User: The target is a DUF5069 domain-containing protein from Akkermansia, or possibly one domain of it, and the binder is a 67-residue minibinder.

Target: MMEEDWNDTFYDLFREAVGRYHEGHRNVDGFFTDQEIIFLSSIGCRTRELFDFVETYARTGEPSPTTVLLMAAARRDFFLTVQHGQFYQGKPVIGYDLPGFGDELCGLPYLPRLIAKARAKLVGSMGDDIIYCCENDRRFFRDHGNIHPADFLRVVWAAGDSDPKVYDYVRQRTLSVSSAVPDNEQT

Starting binder: MIELPADDLAYLTEKAKTGNLKGNARIIISLYKQSARTPEEKKRNKELIKAVKKAAKKLEKEAKRRK

This is the structural model for those sequences.
């Protein structure tokens, strides 16, 4: 076995945690050992965040461990390079404060809410009642060019405050795999 | 040893081919190294790792060009 980086440790922890969940350990309180909590803290990952993906994957098979790892990598990079290894200390972003499900950016519903969740994931400011890459987020990604959730985090990060740059990405992804309804398809 | 579902492998292969790595080169290489089981998969993954390393070097050179 090769020497391990943080990503190997994270992947092994996720698989082990899924096993714990299947064995009946279903409460986030006390789910992780002290050493696991120290590791997660070192990469900017809150225990609730990992537990929520463990639970979702155990129950539905999504998102995959590889996808969870790639999202954790985006968060870790932001944590270390922008936040200098210091956790967000402000008010958590809660679901009540997010844009509504029907709010639009450039005529595209849901996208403002999705961007807000992506920013909260990058910053590490998600409250316990929201999850980046929930079922509705994954539906949006599938419907708009099969966007990968970790790629979306990187796009939102690169866009800074420019929501239109995120819209441009989504539009280009959608058009590249478009299933647009031709004028003569529906009678 | 890890198992990559077909969708994850397709995603990682696209990243190797397009070179749009965004800091993921090390993770992508690690996932390729740990996922191969057969000699054919090892050969495929070795070529994909070479492509990722080449793309990463190209991005470094482009960043230095502005100087």
């Amino acid at each position: 076995m090769m020497e391990e980086d943080w990503n190997d440790t994270f992947y092994d922890l996720f698989r082990e945690a899924v096993g714990r969940y299947h064995e009946g350990h279903r409460n986030v309180d006390g789910f992780f050992t002290d050493q696991e909590i120290i590791f997660l803290s070192s990469i900017g990952c809150r225990t609730r965040e990992l537990f929520d993906f463990v639970e979702t994957y155990a129950r539905t098979g999504e998102p995959s461990p590889t996808t969870v790892l790639l999202m954790a990598a985006a968060r870790r990079d932001f944590f270390l390079t922008v936040q200098h290894g210091q956790f967000y200390q402000g008010k958590p972003v809660i679901g009540y404060d997010l844009p509504g499900f029907g709010d639009e950016l450039c005529g595209l519903p849901y996208l403002p809410r999705l961007i807000a969740k992506a920013r909260a994931k990058l910053v590490g400011s998600m409250g316990d009642d929201i999850i980046y890459c929930c079922e509705n987020d994954r539906r949006f990604f599938r419907d708009h060019g099969n966007i990968h959730p970790a790629d979306f985090l990187r796009v939102v990060w690169a866009a800074g405050d420019s929501d239109p740059k995120v819209y441009d990405y989504v539009r280009q992804r959608t058009l590249s795999v478009s299933s647009a309804v031709p004028d003569n398809e529906q009678t | 040893m890890i198992e990559l579902p077909a969708d994850d492998l397709a995603y990682l292969t696209e990243k190797a081919k397009t070179g749009n790595l965004k800091g993921n080169a090390r993770i992508i290489i690690s996932l390729y190294k740990q996922s191969a089981r057969t000699p054919e998969e090892k050969k495929r993954n070795k070529e994909l790792i070479k492509a990722v390393k080449k793309a990463a070097k190209k991005l470094e050179k482009e960043a230095k060009r502005r100087k």

What is the site like?

Model: It is mostly helical. The target offers hydrophobic surface at Trp6, Tyr11, Leu69 and Leu70, alongside polar and charged residues such as Asn7, Asp8, Asp151 and Arg154. The binder meets it with its first two helices and nearby loops. All structures and outcomes here are computed, not measured, and may be mistaken.

User: Does Asn24Gly + Ser30Gln make it bind better?

Model: No, it is predicted to bind far worse. Originally, the binder's loop residue Asn24 hydrogen-bonds to target Arg154, and Ser30 in helix 2 to target Asn7. The variant cannot be placed reliably, and either substitution could be responsible.

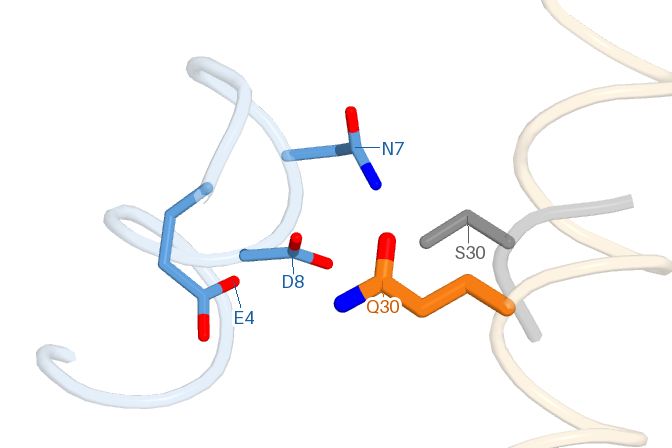
Ser30Gln overlaid on the earlier pose, with the old side chain gray, the new one orange and target Glu4, Asn7 and Asp8 blue. These views use one predicted model apiece and draw its polar contacts as dashes; the text counts only contacts that most of the models share.

User: Would Ile2Tyr + Ser30Glu loosen its grip?

Model: Yes, the modelled grip loosens. Ile2, in the binder's opening loop, rests against target Tyr11, which tyrosine only grazes. Glu30 loses the bond to target Asn7, and its charge may sit poorly near target Asp8. The binder also shifts, trading contacts elsewhere, so the cause is hard to isolate.

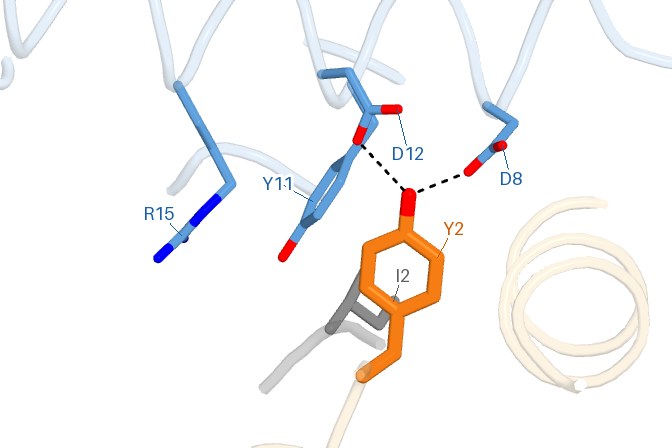
Ile2Tyr with target Asp8, Tyr11, Asp12 and Arg15.

User: Is Ile27Leu an upgrade?

Model: No, it is a large predicted downgrade. Ile27 in binder helix 2 nestles against target Trp6, Asn7 and Leu69, whereas the leucine variant finds no convincing placement. Both side chains are hydrophobic and equal in size, suggesting that isoleucine's shape matters.

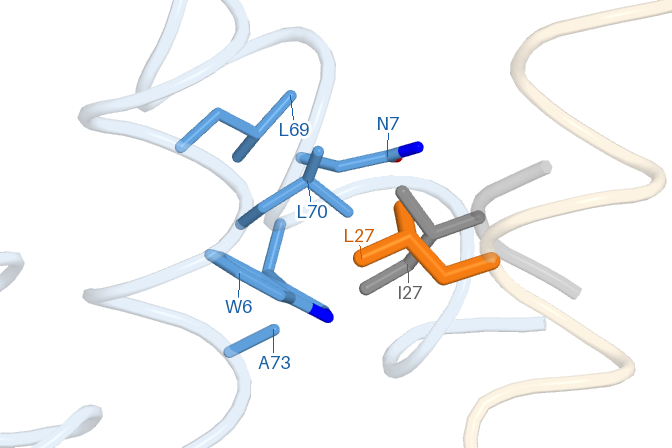
Ile27Leu with target Trp6, Asn7, Leu69, Leu70 and Ala73.

User: Does Gln34Ala improve binding?

Model: No, predicted binding falls sharply. Gln34 in binder helix 2 hydrogen-bonds to target Asp8, which alanine's side chain cannot do. The variant's position is uncertain, so it is unclear whether that missing bond is the cause.

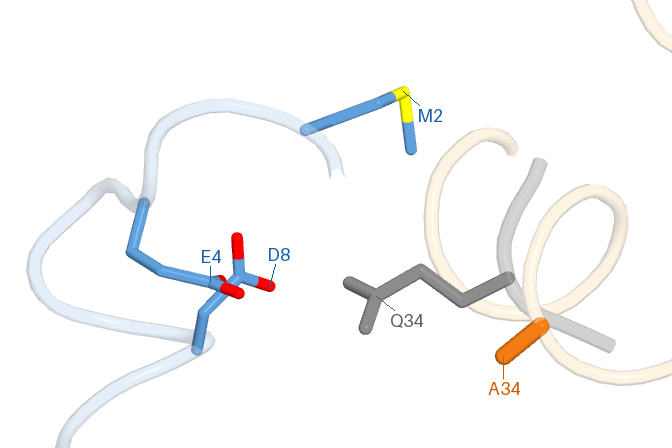
Gln34Ala overlaid on the earlier pose, with target Met2, Glu4 and Asp8.

User: Would the binder lose grip with Tyr11Leu?

Model: Yes, its grip is expected to loosen greatly. Its Tyr11, in helix 1, lies against target Leu70, His148 and Asp151 and hydrogen-bonds to that aspartate. Leucine yields no dependable complex, plausibly because it lacks both the ring and the hydroxyl at its tip.

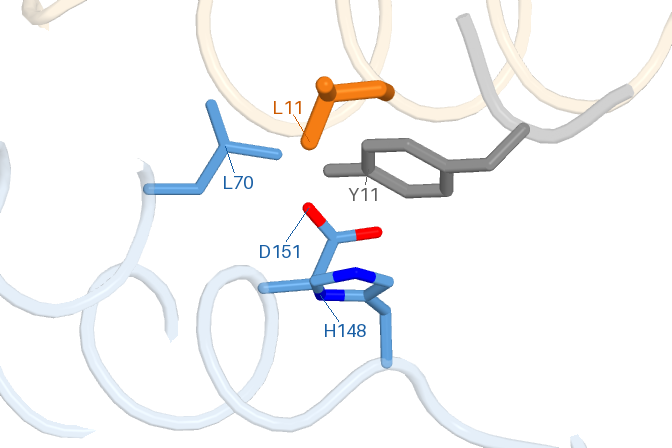
Binder Tyr11Leu overlaid on the earlier pose, with target Leu70, His148 and Asp151.

User: Is Tyr32Leu an upgrade over the starting design?

Model: Yes, it is a large predicted upgrade and becomes the best design so far. Neither residue at this position in binder helix 2 touches the target consistently, so contacts do not explain the gain. Leucine may suit the binder's own fold better.

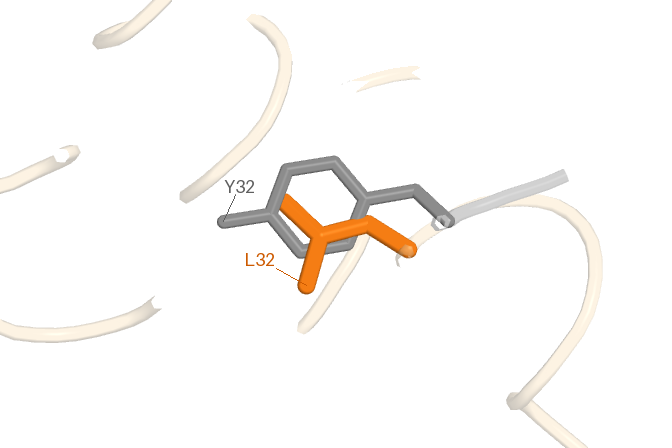
Tyr32Leu, with no target residue near enough to show.

User: With Leu32 carried forward, does Lys22Leu bind better?

Model: No, predicted binding stays about the same, so Lys22 remains. This binder loop residue leans on target Arg154 and makes a backbone hydrogen bond to it. Leucine gives up the bond but touches target Asp151, Arg154 and Val155, while other contacts form with target Tyr11 and Leu70. The gains and the loss may cancel.

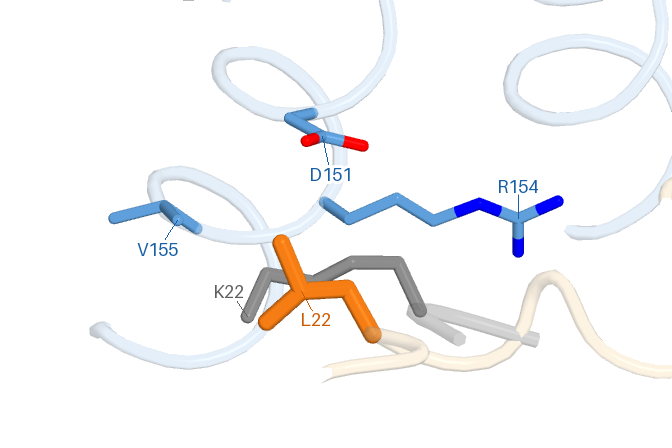
Lys22Leu with target Asp151, Arg154 and Val155.

User: Would Ser30Asn weaken the grip?

Model: No, the computed grip tightens, and Asn30 joins Leu32 in the best design so far. Serine hydrogen-bonds to target Asn7, while asparagine bonds to target Asp5 as well. A compact, neutral amide that can both donate and accept hydrogen bonds seems to suit this polar patch.

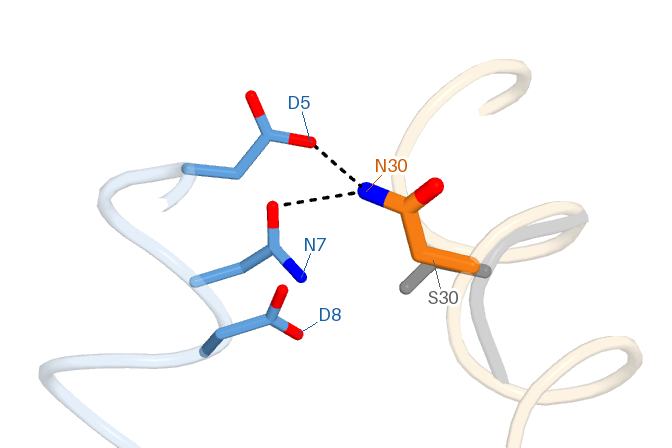
Ser30Asn with target Asp5, Asn7 and Asp8.

User: Is Lys15Gln + Gln34Gly an upgrade on that?

Model: Yes, it is a predicted upgrade, and both substitutions are kept. Lys15 in binder helix 1 forms a salt bridge with target Asp151. Glutamine only brushes that residue, and binder Lys22 takes over the bridge. Gly34 drops the hydrogen bond to target Asp8, against which binder Asn30 now settles. Binder Glu14 also loses a salt bridge to target Arg173. These trades do not clearly explain the gain, and neither substitution can be credited alone.

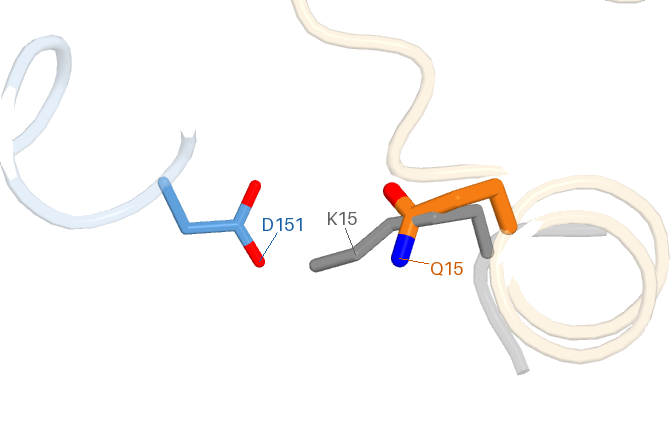
Lys15Gln with target Asp151.

User: Does Glu3Asp strengthen binding?

Model: No, modelled binding is about the same, and Glu3 stays. Either acid in the binder's opening loop makes a backbone hydrogen bond to target Tyr11 and a salt bridge with target Arg15, so the difference in length seems unimportant.

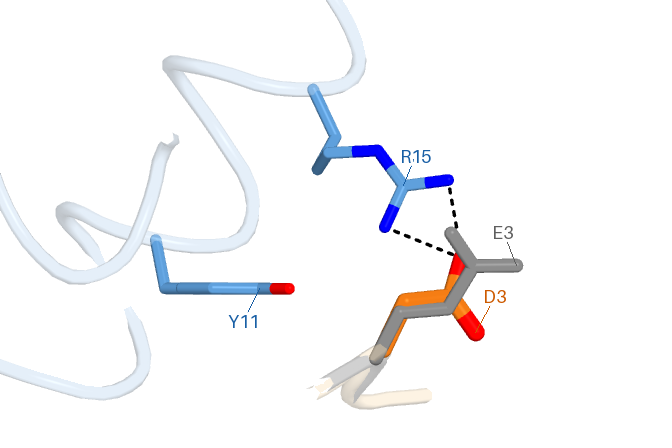
Glu3Asp with target Tyr11 and Arg15.

User: Would Tyr11Thr cost the binder its grip?

Model: Yes, the predicted grip is far looser, and no reliable arrangement emerges. Threonine has a hydroxyl but is probably too short to reproduce tyrosine's bond to target Asp151 or cover target Leu70 and His148.

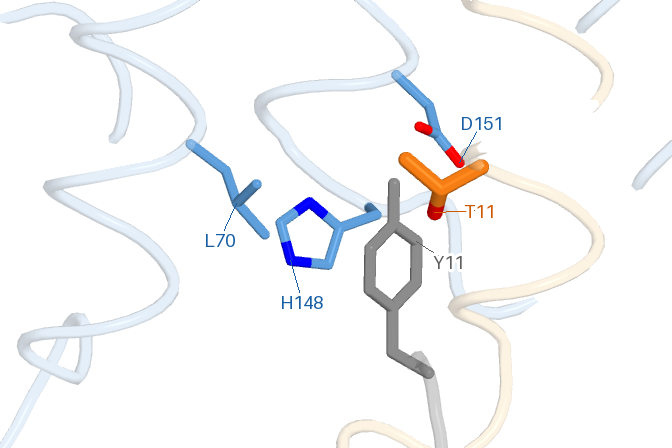
Binder Tyr11Thr overlaid on the earlier pose, with target Leu70, His148 and Asp151.

User: Is Ile2Gln + Asn30Gly an upgrade over the best design so far?

Model: No, it is a large computed downgrade. Binder residue 2 moves from target Tyr11 to Arg15, and binder Glu3 loses its backbone bond to that tyrosine. Gly30 has no side chain to bond with target Asn7 or rest on target Asp8. Both substitutions may contribute.

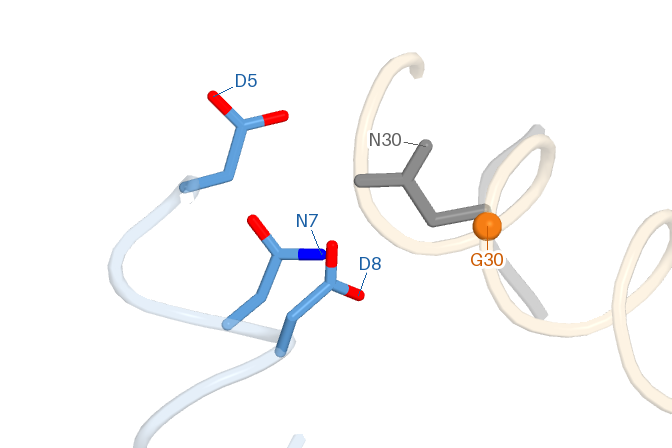
Asn30Gly with target Asp5, Asn7 and Asp8.

User: Does Asp8Glu + Lys22Pro make the binder bind better?

Model: No, it is predicted to bind far worse. Asp8 in binder helix 1 hydrogen-bonds to target Ser64 and sits against Thr66, and glutamate adds bonds to target Thr66, Thr67 and His148. Pro22 keeps the contacts with target Arg154 but loses the packing and salt bridge with Asp151. Elsewhere, binder Glu14 regains its bridge, while Asn30 and Leu31 lose their packing against target Asp8 and Leu69, respectively. The added polar contacts apparently cannot offset the costs.

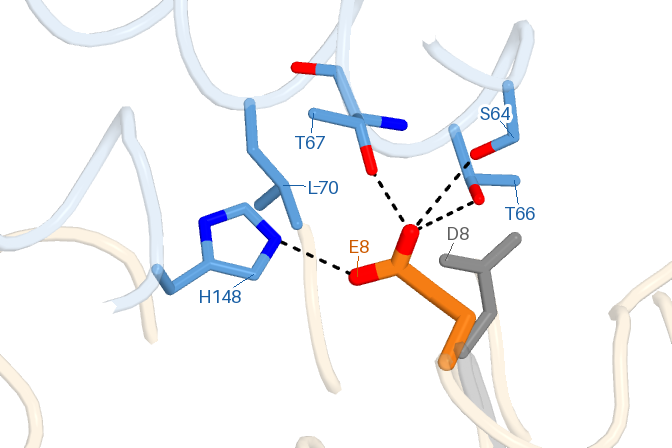
Binder Asp8Glu with target Ser64, Thr66, Thr67, Leu70 and His148.

User: Would Asp8Pro + Ile27Leu loosen the binder's hold?

Model: Yes, the expected hold is much weaker, with no trustworthy placement. Proline cannot make aspartate's side-chain bond to target Ser64 and may disturb helix 1. However, Ile27Leu, facing target Trp6, Asn7 and Leu69, already fares badly alone, so proline's share is unknown.

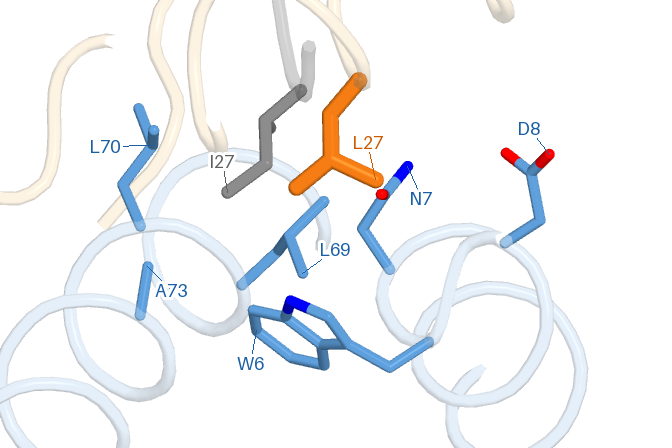
Ile27Leu overlaid on the earlier pose, with target residues including Trp6, Asn7 and Leu69.

User: Is Ile2Val an upgrade?

Model: No, it is a predicted downgrade. Valine contacts target Arg15 instead of Tyr11. Binder Glu3 loses its backbone bond to that tyrosine, and binder Lys22 its packing against target Arg154. Isoleucine's larger hydrophobic side chain may help hold the opening loop in place.

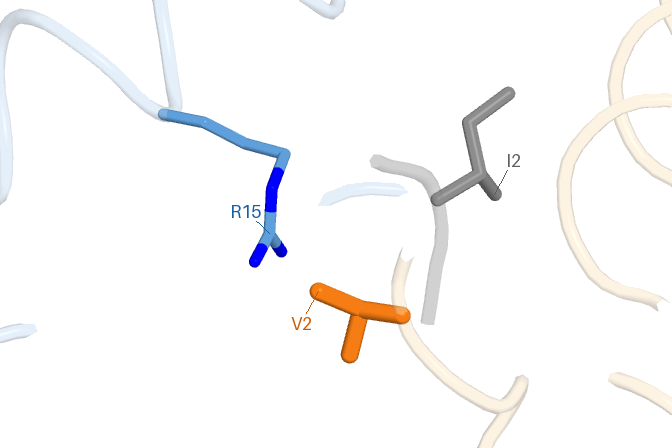
Ile2Val with target Arg15, the earlier binder overlaid on the new pose.

User: Does Lys22Asp + Ile27Thr improve binding?

Model: No, computed binding is far worse. Asp22 keeps the contacts with target Arg154 but cannot form a salt bridge with the like-charged Asp151. Thr27 touches and hydrogen-bonds to target Asn7 but leaves Trp6 and Leu69, probably because it is smaller and more polar. The binder shifts, its Arg26 loses a salt bridge with target Asp5, and its Asn30 lifts off target Asp8. The two substitutions' effects cannot be separated.

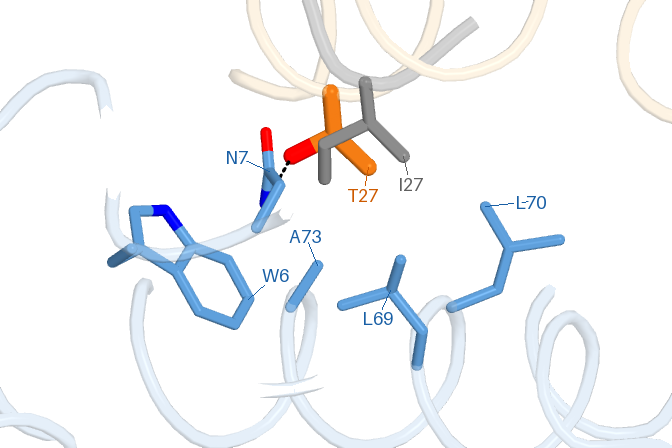
Ile27Thr with target Trp6, Asn7, Leu69, Leu70 and Ala73.

User: Would an Asn30Tyr variant lose grip?

Model: Yes, its modelled grip loosens. Tyrosine spreads across target Asn7, Asp8 and Leu69, hydrogen-bonding to Asp8 instead of Asn7. Binder Ile27 gains packing and Glu14 regains its bridge, but Lys22 and Arg26 lose theirs to target Asp151 and Asp5. The bulky ring may cost better contacts than it adds.

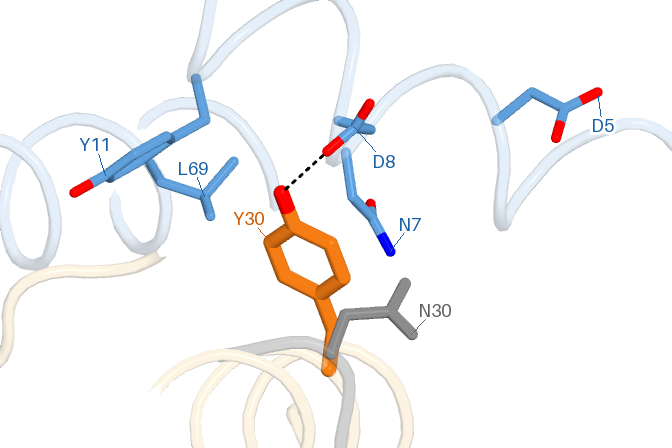
Asn30Tyr with target Asp5, Asn7, Asp8, Tyr11 and Leu69.

User: Is Glu3Lys an upgrade?

Model: No, it is a predicted downgrade. Both the salt bridge with target Arg15 and the backbone bond to target Tyr11 disappear. Since aspartate is tolerated here, the likely problem is a positive charge beside the arginine.

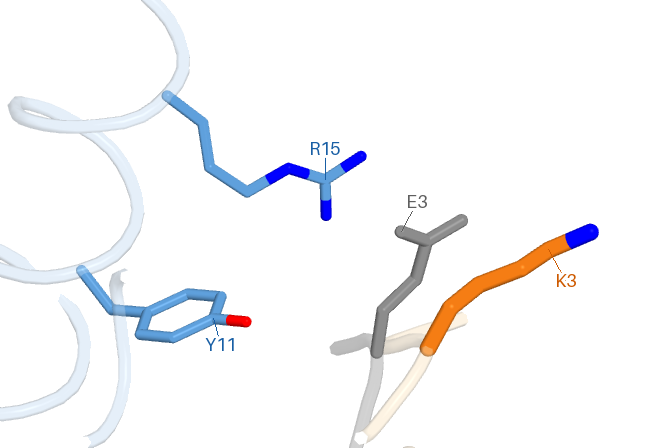
Glu3Lys with target Tyr11 and Arg15.

User: Which design is best overall?

Model: The one carrying Lys15Gln + Ser30Asn + Tyr32Leu + Gln34Gly. It is predicted to bind far better than the start, and its interface is modelled with confidence.

Final binder: MIELPADDLAYLTEQAKTGNLKGNARIIINLLKGSARTPEEKKRNKELIKAVKKAAKKLEKEAKRRK

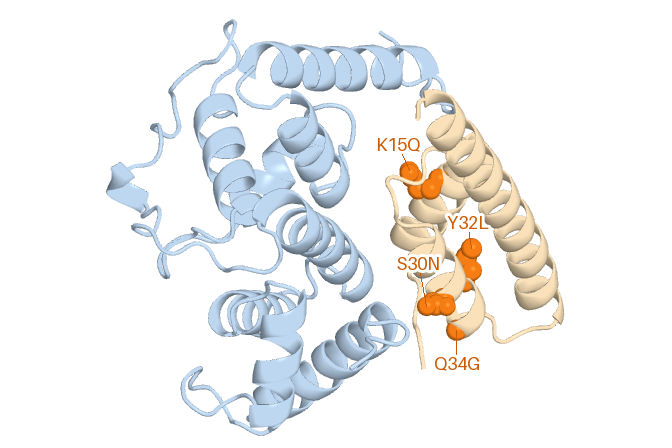
The final complex, with the target pale blue, the binder pale orange and side chains that differ from the start as orange spheres.

User: What does this target want from a binder?

Model: The predictions favor closely fitting hydrophobic and aromatic side chains: binder Ile27 against target Trp6, Asn7 and Leu69, binder Tyr11 across target Leu70, His148 and Asp151, and binder Ile2 on target Tyr11. Around these, they favor an acid at binder position 3 for target Arg15 and asparagine at 30 for target Asn7.

Binder Lys22 and Arg26 pair with target Asp151 and Asp5, though leucine at 22 does about as well while Lys15 is present. Binder Leu4, Asp8, Asn24 and Leu31 also make contact, but no trial isolates them. Leucine at 32 is strongly favored without lasting target contact, and Gln15 and Gly34 are supported only as a pair.

The predictions argue against leucine at binder position 27, leucine or threonine at 11, valine at 2, lysine at 3, tyrosine at 30 and alanine at 34. They favor preserving shape and charge pairing over simply adding contacts.